# What does an RpiB/LacA/LacB family isomerase want from an antibody?

A lysine sits on a loop just past the end of a helix, its long, positively charged side chain close to both an aspartate and a hydrophobic stretch of strand. It marks the site studied here on the target, an RpiB/LacA/LacB family sugar-phosphate isomerase from Pseudomonadota.

Target sequence: MSIIALAADHRGFALKKELLDYVRQLGFMPLDLGTNTTGRVDSQDYAVAAAKALKDGKAEKAIIICGSGNGIAMAANRFPHVRAAVCAHVTAARRAREHNDANMLSLGADFLGIEVIKECVEAFLKTDFQGGRYADRVARLTALDPKKL

Starting antibody Fv: VH: EVQLQESGPSLVKPSQTLSLTCSVTGDSITSNGWSWIRKFPGNKLEYMGYIDDKGDTDYHPSLKSRISITRDTSKNQHYLQLSSVTTEDTATYYCANSGLDYWGEGTLVTVSA VL: DIVLTQSPATLSVTPGDSVSLSCRASQSVIRVLHWYQQKSHESPRLLIKYANFLESGIPSRFSGSGSGTDFTLSINSVETEDFGMYFCQQDFREPPTFGGGTKLEIK

A model of the two together, with the target as the first chain:
């Protein structure tokens, strides 16, 4: 059974709690990385926690949540093994998997209704990467080295 | 089942280089990252550094001038070298995966004249 | 470096007692705090990852709680095989660090 990490700042706290149940309902095992309170926290810390969980093989994919979805995704994408996609509808989530082998789904809790969110989560978790020429593109993305700018 | 085994000399003289081997069975060393940790007398654990699945290394800042972690993928082994040792480097040395889920049995290295 | 302070240093109990071991971090590690057991002449064994996620094969009498700077490992009804050293470890901030340990011993 695949383990899916969930991490959120304070603005995504309530949504994360609901998605823990939904991820389990879809047949995956959720790993709750926090936050566990409504008090203000820095989303970058939760992006780091999610990135570590993927790097160490503790989770296969992650769902990361902040107010807009942008800040937490930008922080997560600082790490070369992370491919975080900010998605606002099911088509974006499906394409992120099919073409980009996205391993993190980023959601904006302030902007999205729960039904859109659940569609994104289901598509993200159940859509296979297409491989082929997309695998070459992902390999080149992964090989980018900030020291060689 | 992944298994890790440390090997190397148990006694090293001051100013020499400590050299240890970690042999991995049950998985390819290119499928994971691998770490070295040591436990001093008195039960203090210190993380030393790691080598990732691509062969890139990251070292504890206090050891960075003296430590080298390398690998030989054909032998499925990774190696620790610690140069210019002193008696303060006396410890039990462990290898582990990067997530620290699986540890070797450990090998005691004593640095003594 | 993040300092992890474990208390008590030694805890003497009778099998069947329930116990709690404390780990306090010098700054927040959010939930990136792990617990290890080490028995005499053995290597460390991962018990709990990310504050409260029980590792596969670990008995359910072990549980973890906490976030930020304060963390607890709980053992409900200690068994004779549970005696040994317990360490917390963070890898949220570089470098990864370990606590000084709590020795769980028979009374």
């Amino acid at each position: 059974m695949s383990i899916i990490a969930l991490a959120a700042d304070h603005r995504g706290f309530a949504l994360k709690k609901e998605l823990l149940d939904y991820v389990r309902q879809l047949g995956f095992m959720p790993l709750d990385l926090g936050t566990n309170t409504t008090g203000r926290v820095d989303s970058q810390d939760y992006a780091v926690a999610a990135a570590k969980a993927l790097k160490d093989g503790k989770a296969e994919k992650a769902i990361i949540i902040c107010g807009s979805g942008n800040g937490i995704a930008m922080a997560a994408n600082r790490f070369p093994h992370v491919r975080a996609a900010v998605c606002a509808h099911v088509t974006a989530a499906r394409r992120a998997r099919e073409h980009n082998d996205a391993n993190m789904l980023s959601l904006g809790a302030d902007f999205l209704g729960i039904e859109v969110i659940k569609e994104c989560v289901e598509a993200f978790l159940k859509t296979d990467f297409q491989g082929g020429r997309y695998a070459d593109r992902v390999a080149r993305l992964t090989a980018l080295d900030p020291k060689k700018l | 089942e992944v298994q890790l085994q440390e090997s190397g000399p148990s006694l090293v003289k001051p100013s020499q280089t400590l050299s240890l081997t970690c042999s991995v069975t049950g998985d390819s060393i290119t499928s994971n990252g691998w770490s070295w940790i040591r436990k001093f007398p008195g039960n203090k654990l210190e993380y030393m550094g790691y080598i990732d699945d691509k062969g890139d290394t990251d070292y504890h800042p206090s050891l960075k001038s003296r430590i080298s972690i390398t690998r030989d993928t054909s032998k499925n082994q990774h190696y620790l070298q610690l140069s210019s040792v002193t008696t303060e480097d006396t410890a039990t040395y462990y290898c582990a995966n990067s997530g620290l889920d699986y540890w070797g049995e450990g090998t005691l290295v004593t640095v003594s004249a | 470096d993040i300092v992890l302070t474990q208390s008590p240093a030694t805890l003497s109990v009778t099998p069947g007692d329930s116990v709690s071991l404390s780990c306090r971090a010098s700054q927040s590690v959010i939930r990136v705090l792990h617990w290890y057991q080490q028995k005499s002449h053995e290597s460390p064994r991962l018990l709990i990852k990310y504050a409260n996620f029980l590792e596969s094969g670990i008995p359910s009498r072990f549980s973890g709680s906490g976030s930020g700077t304060d963390f607890t490992l709980s053992i409900n009804s200690v068994e004779t095989e549970d005696f040994g050293m317990y360490f917390c470890q963070q890898d949220f901030r570089e470098p990864p660090t370990f606590g000084g340990g709590t020795k769980l011993e028979i009374k």

All structures and binding changes here are computed predictions, not laboratory observations. Antibody residues are labelled HC (heavy chain) or LC (light chain) and numbered sequentially along each chain shown. Each mutant is made from, and compared with, the best design so far, called the template.

## 1. What does LC Phe92→Tyr do?

Result: The predicted effect is negative. In the template, this CDR-L3 phenylalanine rests against Asp45 in the target's helix. Tyrosine keeps the ring and adds only a hydroxyl, yet the mutant cannot be placed reliably on the target. The position may prefer a wholly nonpolar ring, though no new contacts are available to confirm that.

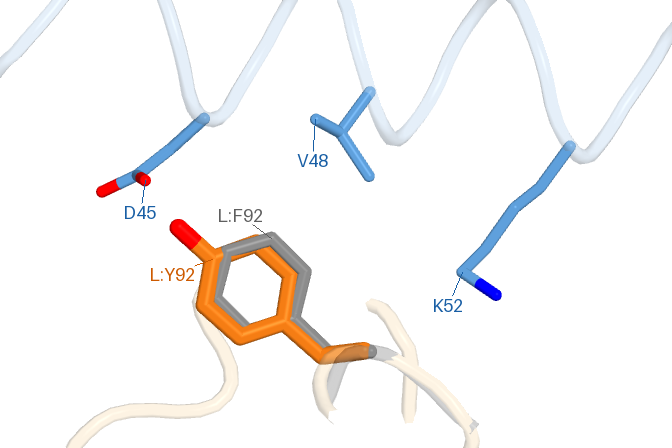
LC Phe92→Tyr laid onto the template's pose, with the old side chain in gray, the new one in orange and target Asp45, Val48 and Lys52 in blue. In every panel, a dashed line is a polar contact in that particular model; the text follows the consensus of the predictions, so the two can differ.

## 2. How does LC Tyr50→Asp fare?

Result: The modelled interaction gets weaker. This CDR-L2 tyrosine lies against target Leu31, Leu33, Ala53 and Lys58, spanning strand, loop and helix. With aspartate, the binding geometry is uncertain. A short, charged side chain is probably a poor cover for this largely hydrophobic surface, even with a lysine nearby.

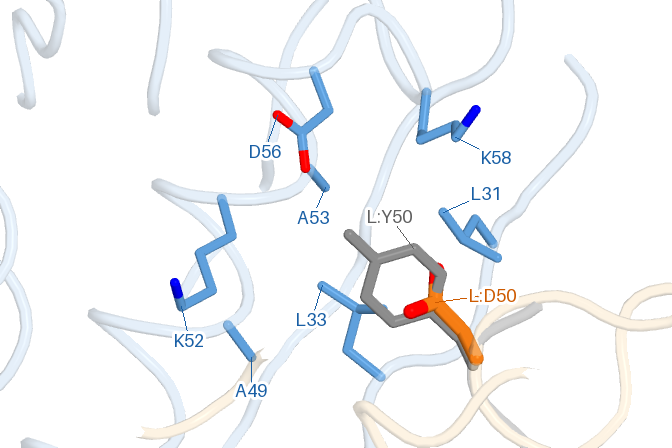
LC Tyr50→Asp overlaid on the template's pose, among target Leu31, Leu33, Ala53 and Lys58.

## 3. What follows from LC Val32→Ala?

Result: The swap is predicted to be damaging. The valine, in CDR-L1, only grazes target Ala49, and the alanine mutant has no dependable pose. So faint a contact does not explain the loss. Valine may also help support the neighbouring antibody loops.

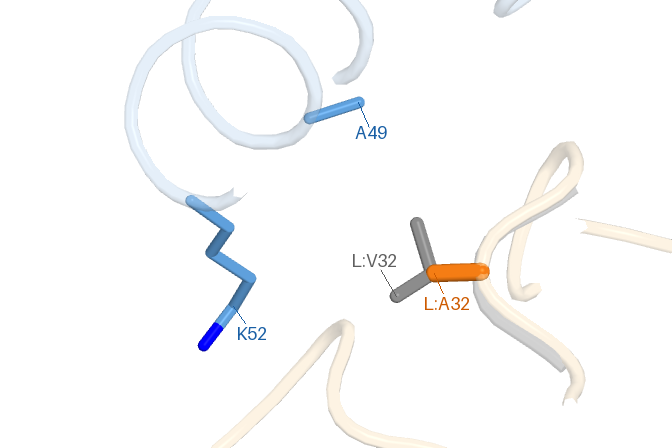
LC Val32→Ala set onto the template's pose, beside target Ala49 and Lys52.

## 4. What happens with LC Tyr50→Val and LC Asp91→Glu together?

Result: The pair comes out behind in the prediction. Valine removes the ring that covers target Leu31 and Leu33. In CDR-L3, LC Asp91 makes a backbone hydrogen bond to target Lys52 but sits near the like charge of target Asp56, and glutamate keeps that charge on a longer arm.

Neither new side chain can be located with confidence. Lost packing and charge repulsion are both plausible causes, and this mutant cannot separate them.

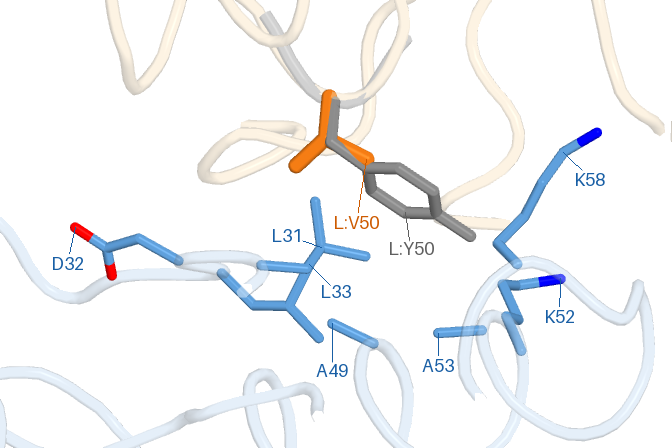
LC Tyr50→Val laid onto the template's pose, with target Leu31, Leu33, Ala53 and Lys58.

## 5. How does HC Asp101→Asn compare?

Result: This swap is predicted to be harmful. The CDR-H3 aspartate forms a salt bridge with target Lys58, the loop lysine. Asparagine is similar in size but neutral, and the modelled complex becomes uncertain. This suggests that Lys58 benefits from an acidic partner.

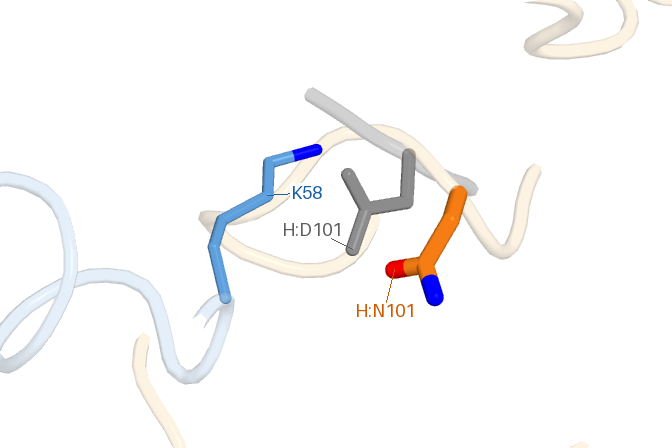
HC Asp101→Asn beside target Lys58.

## 6. What is the effect of LC Phe92→Val?

Result: The mutant falls behind in the prediction, so the starting design remains the template. Phenylalanine leans on target Asp45, whereas valine yields no trustworthy placement. Taken with the tyrosine mutant, this suggests that neither hydrophobicity nor a ring is sufficient alone.

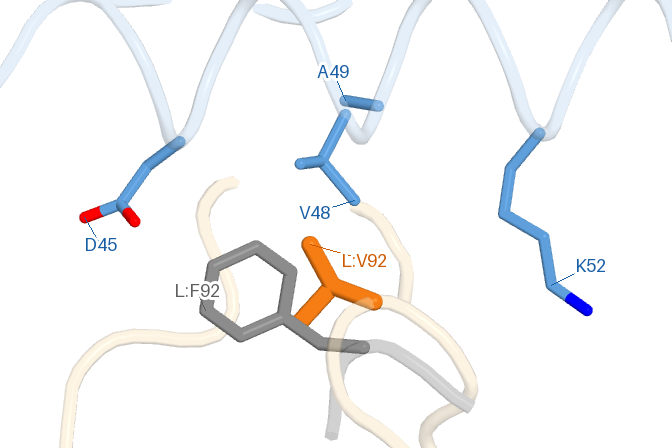
LC Phe92→Val with target Asp45, Val48, Ala49 and Lys52.

## 7. What does HC Ser98→Leu change?

Result: The modelled interaction gets much stronger, and this mutant becomes the template. The CDR-H3 serine only brushes target Asp56, while leucine settles against target Lys55 near the end of the helix. Lysine has a long hydrocarbon stem beneath its charge, which probably gives the larger nonpolar side chain a useful surface to lie on.

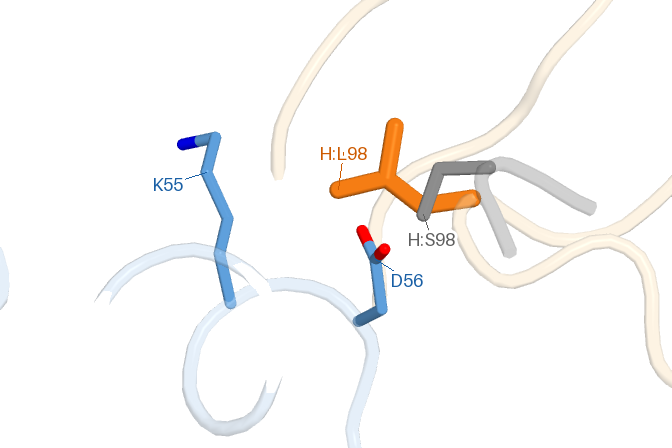
HC Ser98→Leu next to target Lys55 and Asp56.

## 8. Where does HC Gly99→Leu lead?

Result: The predicted effect is strongly negative. In the new template, this CDR-H3 glycine hydrogen-bonds through its backbone to target Lys58. With leucine, no convincing bound arrangement emerges. Glycine fits tight spaces and unusual backbone angles, so leucine may crowd the interface or distort the loop.

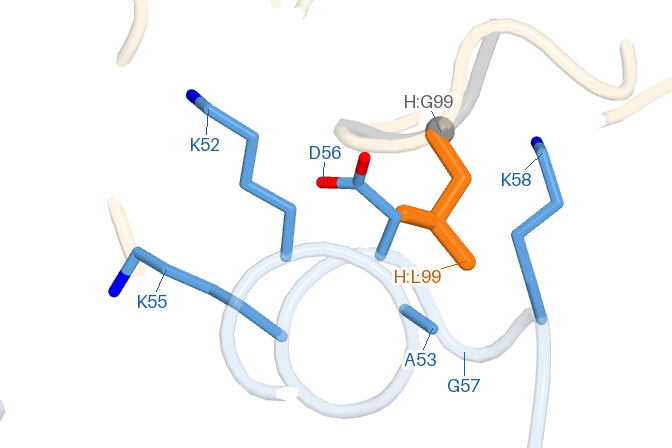
HC Gly99→Leu overlaid on the template's pose, near target Lys55, Asp56, Gly57 and Lys58.

## 9. What comes of LC Tyr50→Leu?

Result: The swap is predicted to be highly damaging. In this template, the tyrosine covers target Leu31, Leu33, Ala53 and Lys58 and also hydrogen-bonds to the Ala53 backbone. The leucine mutant's position on the target is unresolved. Aspartate, valine and leucine all lack tyrosine's flat ring and hydroxyl, so the site seems to reward broad packing combined with a polar tip.

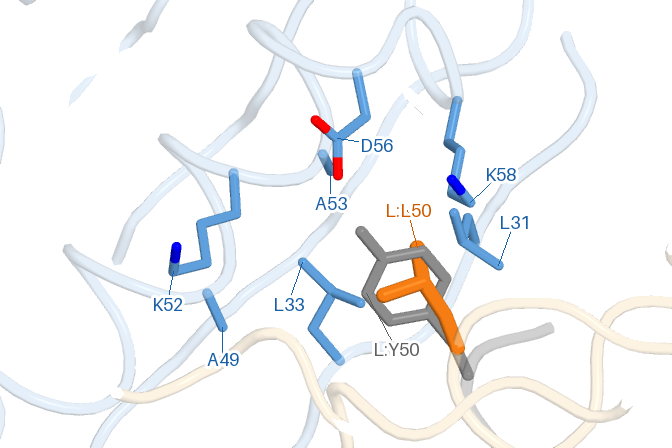
LC Tyr50→Leu among target Leu31, Leu33, Ala53 and Lys58.

## 10. How does HC Asp52→Gly turn out?

Result: It is predicted to be advantageous and is carried forward in the template. The CDR-H2 aspartate has only a glancing contact with target Lys55, and glycine makes no lasting contact.

The larger changes lie elsewhere. Target Lys58 loses its hydrogen bond to the HC Gly99 backbone and its salt bridge to HC Asp101, but gains a salt bridge to LC Glu55 and packing from LC Phe53. LC Arg31 also gains a hydrogen bond to target Asn36. The benefit may therefore be indirect, with the antibody resettling so that LC takes over as the acidic partner of Lys58.

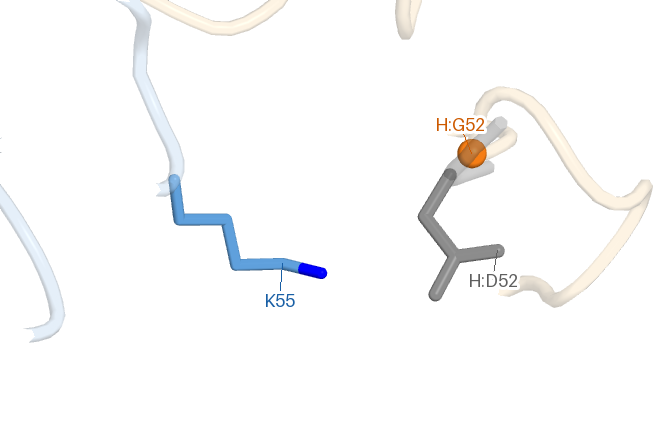
HC Asp52→Gly with target Lys55.

## 11. What do HC Thr30→Ser and LC Arg31→Tyr do together?

Result: The mutant comes out ahead in the prediction, and both swaps enter the template. HC position 30, in CDR-H1, has no persistent contact with the target before or after.

In CDR-L1, the arginine lies along target Leu33 and Asn36, hydrogen-bonding to Asn36 and the Asp32 backbone. Tyrosine gives up the Asp32 bond, keeps one to Asn36 and rests on target Leu33 and Gly34. Its ring may fit well over the surface that glycine leaves open. That makes the LC swap the likelier contributor, but neither is tested alone.

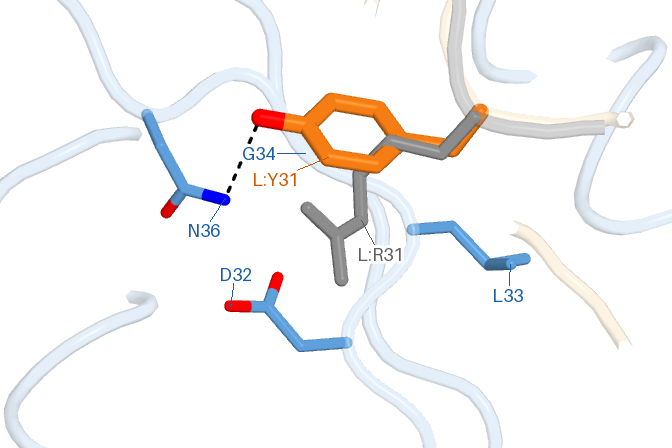
LC Arg31→Tyr beside target Asp32, Leu33, Gly34 and Asn36.

## 12. How do HC Lys54→Ser and LC Phe92→Leu fare as a pair?

Result: The modelled interaction gets much weaker. The CDR-H2 lysine just reaches target Thr142, and serine holds no steady contact. LC Phe92 lies against target Asp45 and Val48, whereas leucine meets Val48 and Ala49. Elsewhere, HC Tyr50 gains packing against target Lys55, and LC Phe53 loses touch with target Ile3.

Losing the fit against Asp45 would agree with the other LC position 92 mutants, but the blame cannot be assigned to either swap alone.

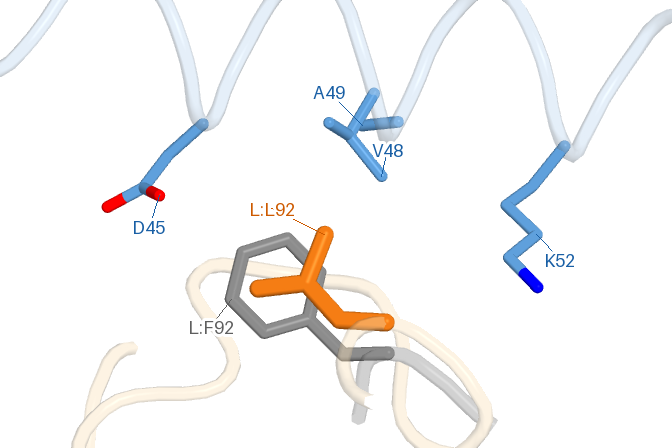
LC Phe92→Leu with target Asp45, Val48, Ala49 and Lys52.

## 13. What follows from HC Leu98→Arg with HC Asp101→Ala?

Result: The combination is predicted to be very harmful. In the template's CDR-H3, the leucine rests on target Lys55, while the aspartate now only skims target Asp56. The mutant cannot be confidently positioned. Adding a positive charge and removing a negative one may repel target Lys52, Lys55 and Lys58, though each swap's share is unknown.

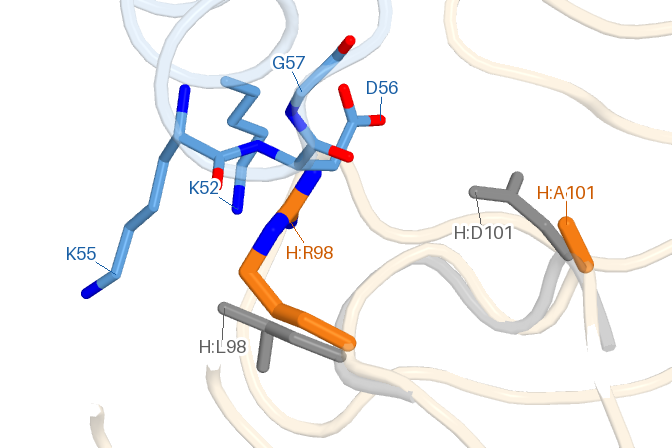
HC Leu98→Arg and HC Asp101→Ala laid onto the template's pose, near target Lys52, Lys55, Asp56 and Gly57.

## 14. What happens with HC Leu98→Ile and LC Tyr31→Lys?

Result: The predicted effect is positive, and both swaps are kept. Isoleucine leaves HC position 98 nonpolar but touches target Lys55 more lightly than leucine does. At LC position 31, lysine retains contact with target Leu33, gives up those with Gly34 and Asn36, and restores the hydrogen bond to the Asp32 backbone.

A flexible stem with a donor at its tip seems to suit this spot. However, arginine makes those contacts too, so they do not fully explain the gain, and neither swap can take sole credit.

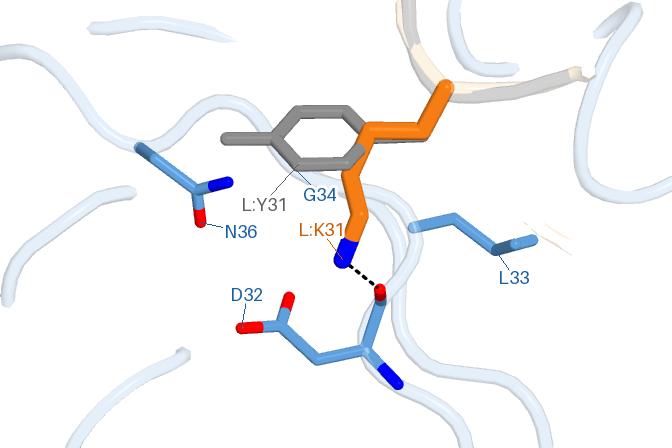
LC Tyr31→Lys beside target Asp32, Leu33, Gly34 and Asn36.

## Which design is best overall?

Mutant 14 leads, far ahead of the starting design in the prediction.

Its sequence: VH: EVQLQESGPSLVKPSQTLSLTCSVTGDSISSNGWSWIRKFPGNKLEYMGYIGDKGDTDYHPSLKSRISITRDTSKNQHYLQLSSVTTEDTATYYCANIGLDYWGEGTLVTVSA VL: DIVLTQSPATLSVTPGDSVSLSCRASQSVIKVLHWYQQKSHESPRLLIKYANFLESGIPSRFSGSGSGTDFTLSINSVETEDFGMYFCQQDFREPPTFGGGTKLEIK

Relative to the start, it carries HC Thr30→Ser, HC Asp52→Gly, HC Ser98→Ile and LC Arg31→Lys. Its interface is confidently modelled, and LC supplies the main contacts even though most of the swaps are in HC.

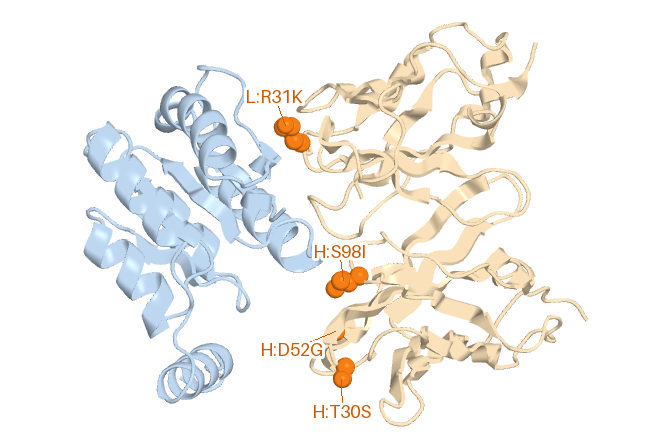
The whole final complex, with the target in pale blue, the antibody in pale orange and side chains that differ from the start as orange spheres.

## What does this target want from a binder?

The predictions favor aromatic cover for the target's hydrophobic surface. LC Tyr50 lies over target Leu31, Leu33, Ala53 and Lys58, hydrogen-bonding to Asp56 and the backbones of Lys52 and Ala53. LC Phe53 extends that cover to target Ile3 and Met29. Along the helix, nonpolar residues are favored: LC Phe92 on target Asp45 and Val48, LC Val32 on Ala49, and LC Ile30 on Asp45 and Tyr46.

The favored design also pairs opposite charges: LC Glu55 with target Lys58, LC Glu94 with target Lys52, and LC Lys49 with target Asp56, although no swap tests these pairs. LC Asp91 keeps its backbone bond to target Lys52 despite the like charge of Asp56 nearby.

At LC position 31, the predictions favor a side chain that can both lie on target Leu33 and make a hydrogen bond nearby. In HC, they favor leucine or isoleucine at 98 and glycine at 52 and 99. They weigh against replacing LC Tyr50 or LC Phe92, shrinking LC Val32, adding bulk at HC Gly99, or making CDR-H3 more positive beside the target's lysines.